# Side-chain edits in a minibinder against TsaE

Target, the bacterial tRNA threonylcarbamoyladenosine biosynthesis protein TsaE: MSYVVEVEGEAAMHQLGGDLARALVGHGVVYLEGNLGMGKTTLSRGMIRGLGHEGAVKSPTFTLVEPYELAGATVYHFDLYRLADPEELEFLGVRDYFSADSLCLVEWPEKGAGVLPRPDLTITISIEGEGRRLLLAGQTEHGRASCQRLQQKRSMAERD

Starting design, a minibinder of 77 residues: MSVIEEFWARVEELREVLSPEEYEKYLRYIEQVVNGIRRKYPDPGEFRRALEKRLRKMEKVADEFLREARAEMAARR

Co-folded model of the target and the binder:
């Protein structure tokens, strides 16, 4: 299943992130695709804050992963842009991060090809006018159900 | 300069573009990579060859990051 969302501005992207984290019920593997500057980190920030984090959220571009231990959820935010070799993920013990009870947000997932697990949800962000177009592709039953929950929530909000 | 010396010189430059917290996390990341290679290649000769190969890749990545970060800082002026 795929679902297309268009947003304009940082605030709308951040709010979409919060709605998405709730639709995912705070767990799953999410691949974030799109060129530099498309809003992957803003969306990730919205997701992390939507699950209760207070404070700054910066992409861990050079440190690769940042854990967030939140009430009722554990989030691992990955930015693999600077990954020198996918094998380094194995040395970091990242297999333990992809548990059934965690939400893993993976920016630049292609850099970890061969080591990363199959995602529940792939989100591709591209330019759309002065805003952004997000293509959400559910890859698993959980990912597809999450897309449906998000779509239903946004359709209800539009009516009101 | 050796591969190892070149890598650490590049790491020192990262102080100008990383926060102290980010820099410390990167140092821990390097340590985890080195330890992982040591576990995989316990023979000292194999360890050294594997380490040097990996550090060349990591140095290239760090160099690219430094160029982009410096260009971004210059563009804000």
């Amino acid at each position: 299943m795929s679902y297309v969302v268009e947003v304009e501005g940082e605030a709308a992207m951040h709010q979409l992130g919060g709605d998405l984290a709730r639709a995912l019920v705070g767990h799953g593997v999410v691949y974030l695709e799109g060129n530099l500057g498309m809003g992957k980190t803003t969306l990730s920030r919205g997701m992390i804050r939507g699950l209760g984090h207070e404070g700054a959220v910066k992409s861990p571009t050079f440190t690769l992963v940042e854990p967030y231990e939140l009430a009722g959820a554990t989030v691992y935010h990955f930015d693999l842009y600077r990954l020198a070799d996918p094998e380094e993920l194995e040395f970091l013990g990242v297999r333990d991060y992809f548990s059934a009870d965690s939400l893993c947000l993976v920016e630049w997932p292609e850099k970890g090809a061969g080591v990363l697990p199959r995602p529940d949800l792939t989100i591709t962000i591209s330019i759309e006018g002065e805003g952004r177009r997000l293509l959400l592709a559910g890859q698993t039953e959980h990912g597809r159900a999450s897309c449906q929950r998000l779509q239903q929530k946004r359709s209800m909000a539009e009516r009101d | 300069m050796s591969v190892i010396e070149e890598f650490w010189a590049r790491v020192e430059e990262l102080r100008e573009v990383l926060s102290p917290e980010e820099y410390e996390k990167y140092l821990r990341y390097i340590e985890q990579v080195v330890n992982g290679i040591r576990r995989k290649y316990p023979d000292p000769g194999e360890f050294r060859r594997a380490l040097e190969k990996r550090l060349r890749k990591m140095e290239k990545v760090a160099d690219e990051f430094l160029r982009e970060a410096r260009a971004e800082m210059a563009a804000r002026r």

The site on the target combines a loop segment carrying K58, F62, T63 and L64, the strand residue E66, a loop from R82 to D85, and a helical stretch from E87 to L92. Exposed hydrophobic side chains thus lie among charged ones, most of them acidic. The binder meets this surface mainly with its second and third helices.

All structures and outcomes here are computed, coming from structure prediction and not from experiment. Each variant is compared with the parent, the best design up to that point.

## 1. Y29H

With Y29H in its second helix, the binder is predicted to bind much more tightly. Tyrosine packs against the target's L64, E88 and L92 and hydrogen-bonds to E88. Histidine gives up the packing on E88 but retains the rest, while binder M58 gains contact with E88 and binder A62 with target F62. The smaller ring may let the helices settle more comfortably, outweighing the lost salt bridge from binder R54 to E88. This variant becomes the parent.

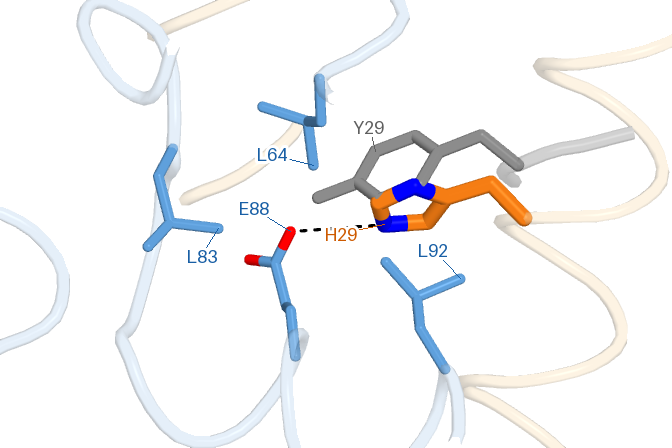
Y29H beside target L64, L83, E88 and L92, with the old side chain in gray, the new in orange and target residues in blue. Only one of the repeated predictions is pictured each time, with dashes for its possible hydrogen bonds; the description keeps to bonds found in a majority of the models.

## 2. Q32T

Q32T, also in the second helix, is predicted to be neutral. Glutamine rests on target L92, and the branched threonine touches F91 as well. Elsewhere, binder E64 pairs with target R82 while binder M58 leaves E88, so gains and losses may cancel. The parent keeps Q32.

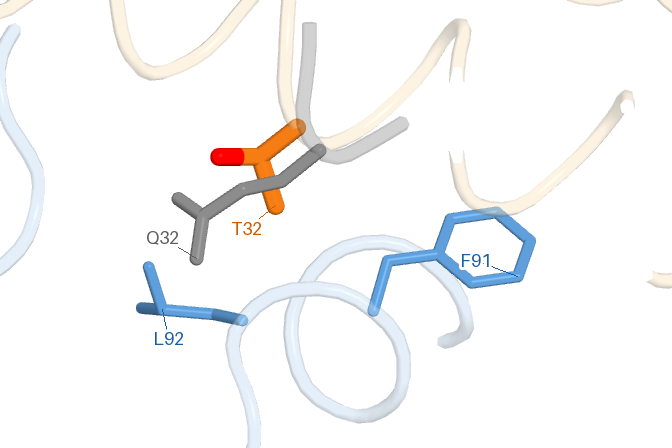
Q32T with target F91 and L92.

## 3. M58L

In the third helix, M58L leaves predicted binding about the same. Methionine packs against target E88, whereas leucine only grazes E88 and A84, and binder R54 also loses its packing on E88. These contacts seem to contribute little in this parent, and M58 stays.

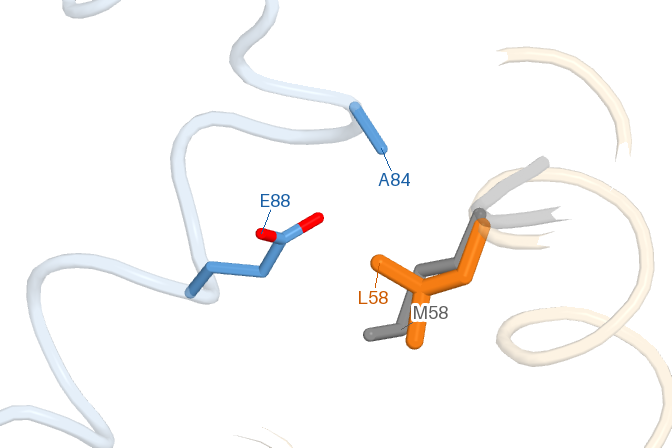
M58L with target A84 and E88.

## 4. E68D

Shortening a third-helix acid with E68D has no appreciable predicted effect. Aspartate forms the same salt bridge to target R82 as glutamate, the long arginine presumably making up the distance. The edit is not kept.

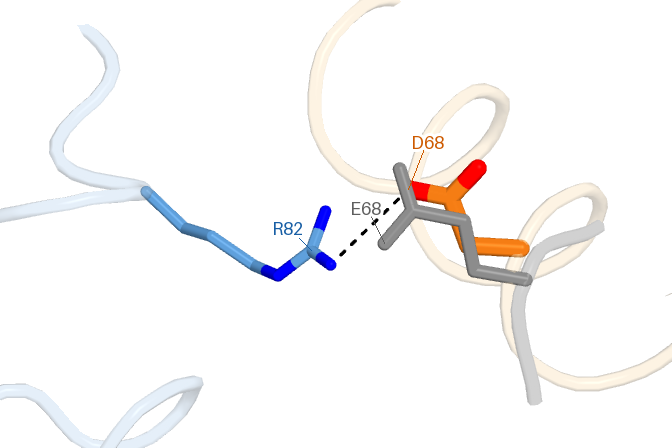
E68D with target R82.

## 5. Q32F

The Q32F variant is predicted to bind about as tightly as the parent. Phenylalanine lies against target L92, just as glutamine does, and finds no further partner. Extra hydrophobic bulk apparently has little to offer here, so the parent is unchanged.

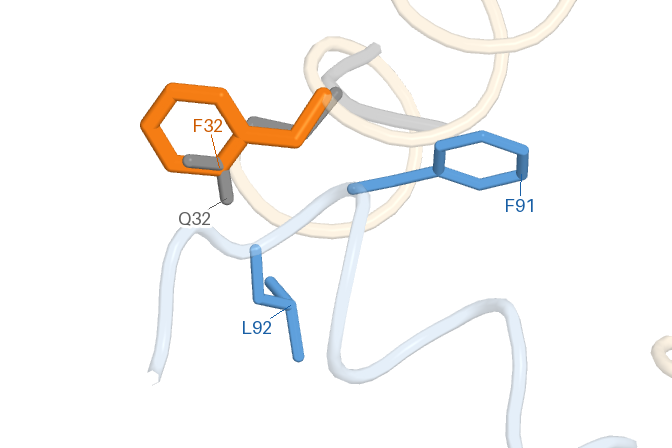
Q32F with target F91 and L92.

## 6. L18M

L18M, in the loop between the first two helices, is predicted to be beneficial. Both side chains pack on target F62, and the differences lie elsewhere. Binder H29 now touches target T63 and hydrogen-bonds to its backbone, and binder V33 reaches L92, although binder E22, R54 and A62 lose some packing. A small shift in how the binder sits could account for the gain. The edit is carried forward.

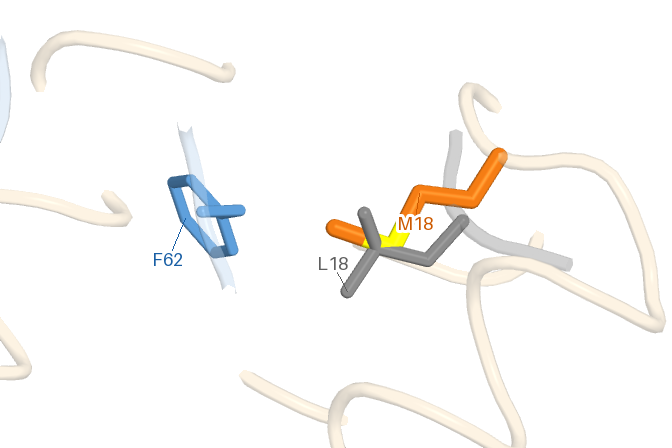
L18M with target F62.

## 7. L14F

With L14F in the first helix, predicted binding is much weaker. Leucine touches target F62, but phenylalanine makes no stable contact with the target. The rigid ring may fit poorly and disturb the binder's own packing, since one lost contact seems too little to explain so large a drop. L14 is retained.

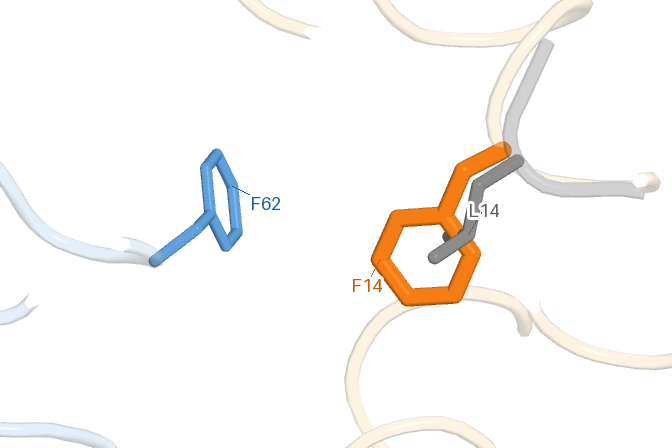
L14F with target F62.

## 8. R54M

The third-helix edit R54M is predicted to tighten binding. Arginine forms salt bridges with target D85 and E87 and packs on E88. Methionine instead lies along E87, E88 and F91, and binder M58 gains contact with A84. Exposed salt bridges often yield little because their charges must shed water, so covering F91 and the glutamates' aliphatic stems may be worth more. This variant is the new parent.

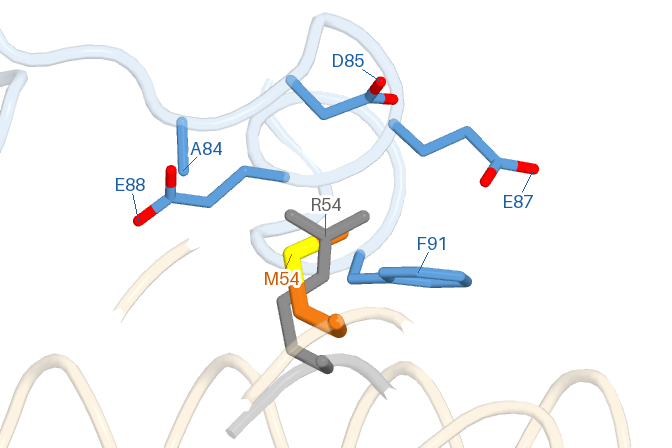
R54M with target A84, D85, E87, E88 and F91.

## 9. E22D

E22D, early in the second helix, is neutral in the prediction. Either acid forms a salt bridge with target K58, whose flexible side chain probably accommodates both lengths. The parent keeps glutamate.

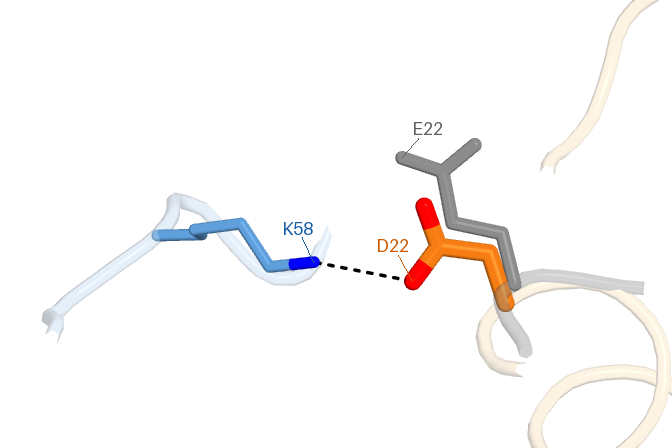
E22D with target K58.

## 10. H29Q

The H29Q variant is predicted to bind more weakly. Glutamine preserves the packing on target T63, L64 and L92, but loses histidine's hydrogen bonds to E88 and the T63 backbone. Binder Y41 also leaves target F91. Polarity alone appears insufficient, perhaps because a flexible amide is less well positioned than a ring. H29 stays.

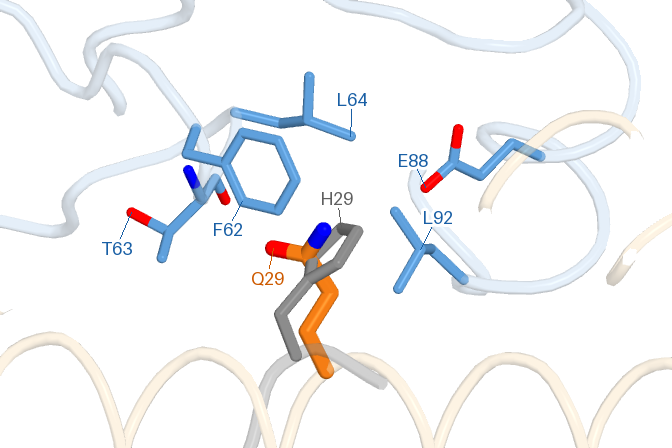
H29Q with target F62, T63, L64, E88 and L92.

## 11. M54Y

M54Y is predicted to be strongly deleterious. Of methionine's partners on the target, E87, E88 and F91, tyrosine keeps only E88. The neighbouring binder M58 comes away from A84 and E88, although binder V33 gains contact with E88. The bulky ring probably cannot follow the surface as methionine does, and the edit is discarded.

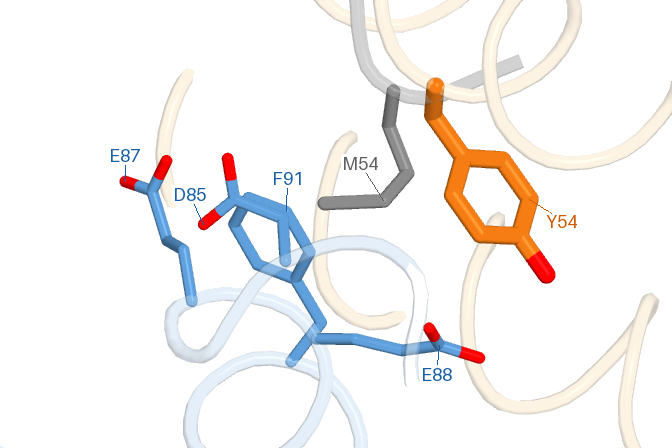
M54Y with target D85, E87, E88 and F91.

## 12. H29L

Predicted binding weakens with H29L. Leucine still packs on target T63 and L64, but it loses L92 and cannot hydrogen-bond to E88 or the T63 backbone. Binder Q32 picks up contact with L92, apparently without making up for the missing polar interactions. The parent is unchanged.

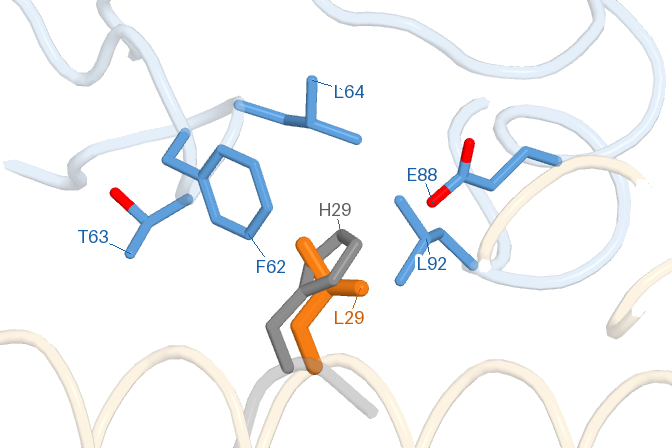
H29L with target F62, T63, L64, E88 and L92.

## 13. M18T

The loop edit M18T is predicted to be neutral. Threonine has no lasting contact with the target, whereas methionine packs on F62. However, binder L14 moves against F62 and binder H29 hydrogen-bonds to its backbone, which may compensate. M18 is kept, though its own contact seems dispensable.

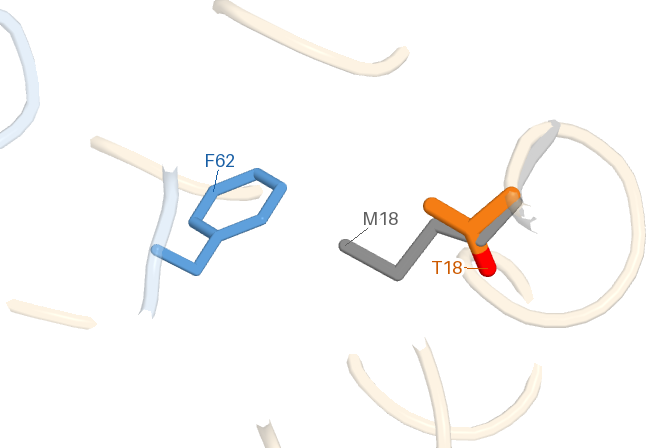
M18T with target F62.

## 14. V33M

In the second helix, V33M is predicted to be deleterious. Valine packs on target F91 and L92, while the longer methionine merely brushes these residues and E88. Binder M58 also loses its contact with E88. The space seems better suited to a compact side chain, and valine remains.

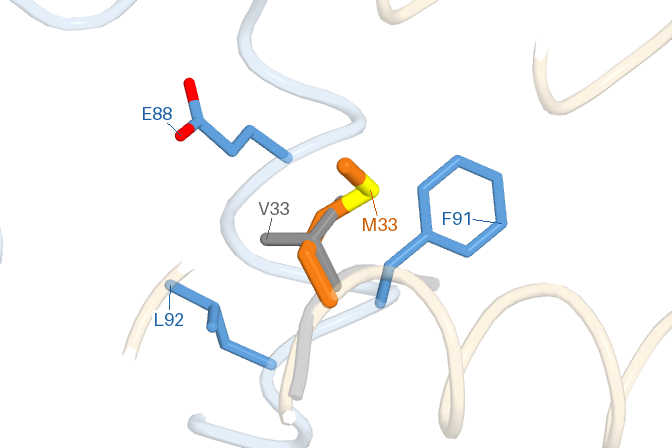
V33M with target E88, F91 and L92.

## 15. E68Q

Removing a charge with E68Q makes little predicted difference. The salt bridge to target R82 becomes a hydrogen bond, and binder M58 loses contact with A84. A neutral polar partner appears sufficient for this arginine, but the edit is not adopted.

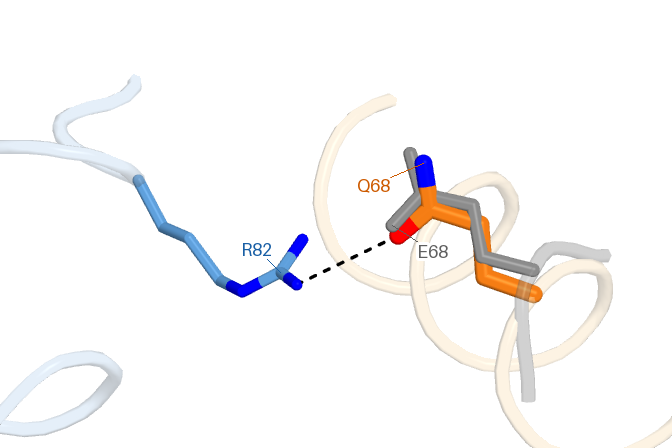
E68Q with target R82.

## 16. H29Y

Restoring the original tyrosine with H29Y is predicted to weaken binding greatly. It packs on target T63, L64 and L92 like histidine, keeps the hydrogen bond to E88 and adds packing there. The bond to the T63 backbone disappears, as does contact between binder M58 and target A84. Histidine was already favored in the first variant, without that backbone bond, so tyrosine's greater size is a likelier common cause. The parent keeps H29.

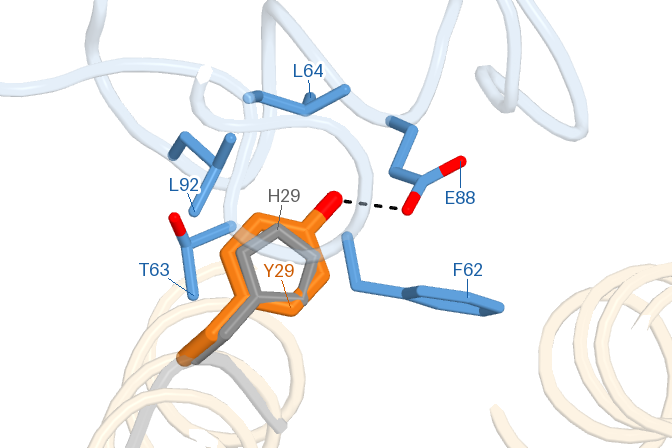
H29Y with target F62, T63, L64, E88 and L92.

## 17. K40R

With K40R, late in the second helix, predicted binding is essentially unchanged. Lysine packs on target F91 and forms a salt bridge with E90, while arginine keeps only the packing. That salt bridge therefore seems to add little, and K40 stays.

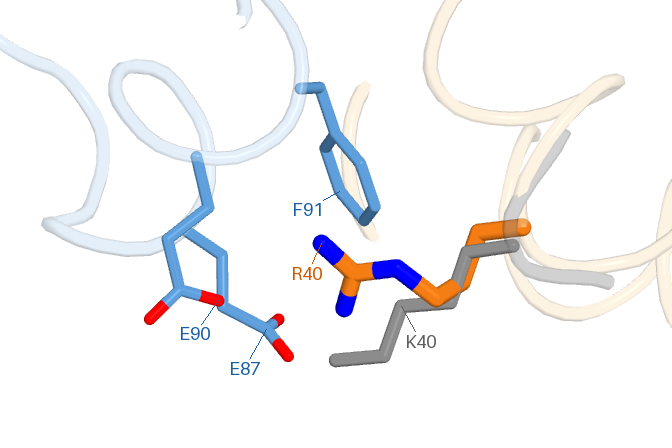
K40R with target E87, E90 and F91.

## 18. M18R

M18R is predicted to be neutral. Arginine packs on target F62 as methionine does, plausibly through its aliphatic stem, and binder L14 also touches F62. The loop position appears to tolerate a charge, but the parent is not replaced.

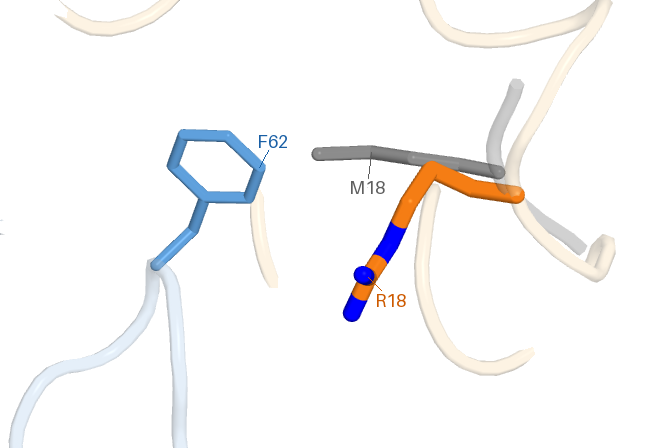
M18R with target F62.

## 19. V61L

The third-helix variant V61L is predicted to bind more weakly. Leucine packs against target R82 and A84, as valine does, but binder M58 loses A84. That loss also accompanied the neutral E68Q, so the contacts do not explain the result, although crowding by the larger side chain is possible. V61 is retained.

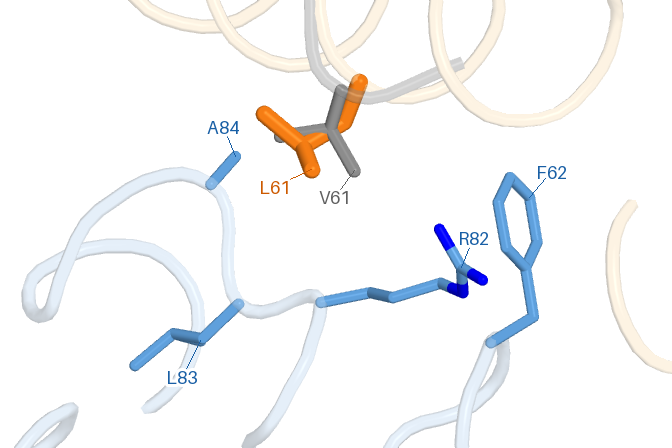
V61L with target F62, R82, L83 and A84.

## The final design

The best design carries Y29H, L18M and R54M. It is predicted to bind much more tightly than the starting design, and its interface is modelled with confidence.

Final sequence: MSVIEEFWARVEELREVMSPEEYEKYLRHIEQVVNGIRRKYPDPGEFRRALEKMLRKMEKVADEFLREARAEMAARR

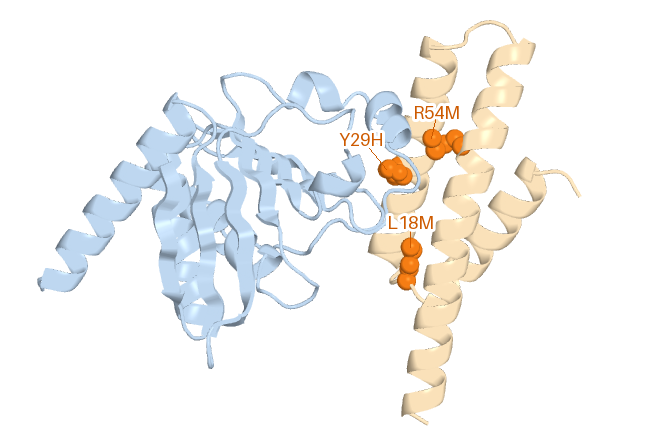
The final complex, with the target in pale blue, the binder in pale orange and the side chains that differ from the start as orange spheres.

## What the target wants from a binder

The predictions favor closely fitted side chains around the target's E88, F91 and L92. At binder position 29 they favor histidine, which packs on T63, L64 and L92 while hydrogen-bonding to E88 and the T63 backbone. At position 54 they favor flexible, nonpolar methionine across E87, E88 and F91, even at the cost of salt bridges. Compact valine is preferred at position 33, against F91 and L92, and at position 61, against R82 and A84.

Target F62 is covered by binder M18, Y26 and F65, with L14 nearby. Methionine is favored over leucine at position 18, but threonine and arginine do about as well as methionine. The polar positions 22, 40 and 68 accept conservative edits without predicted gain, as does position 58, and position 32 tolerates both threonine and phenylalanine.

The predictions chiefly warn against added bulk where the fit appears close: phenylalanine at 14, tyrosine at 29 or 54, methionine at 33 and leucine at 61. They also disfavor glutamine and leucine at 29, which keep much of histidine's packing but lose its hydrogen bonds.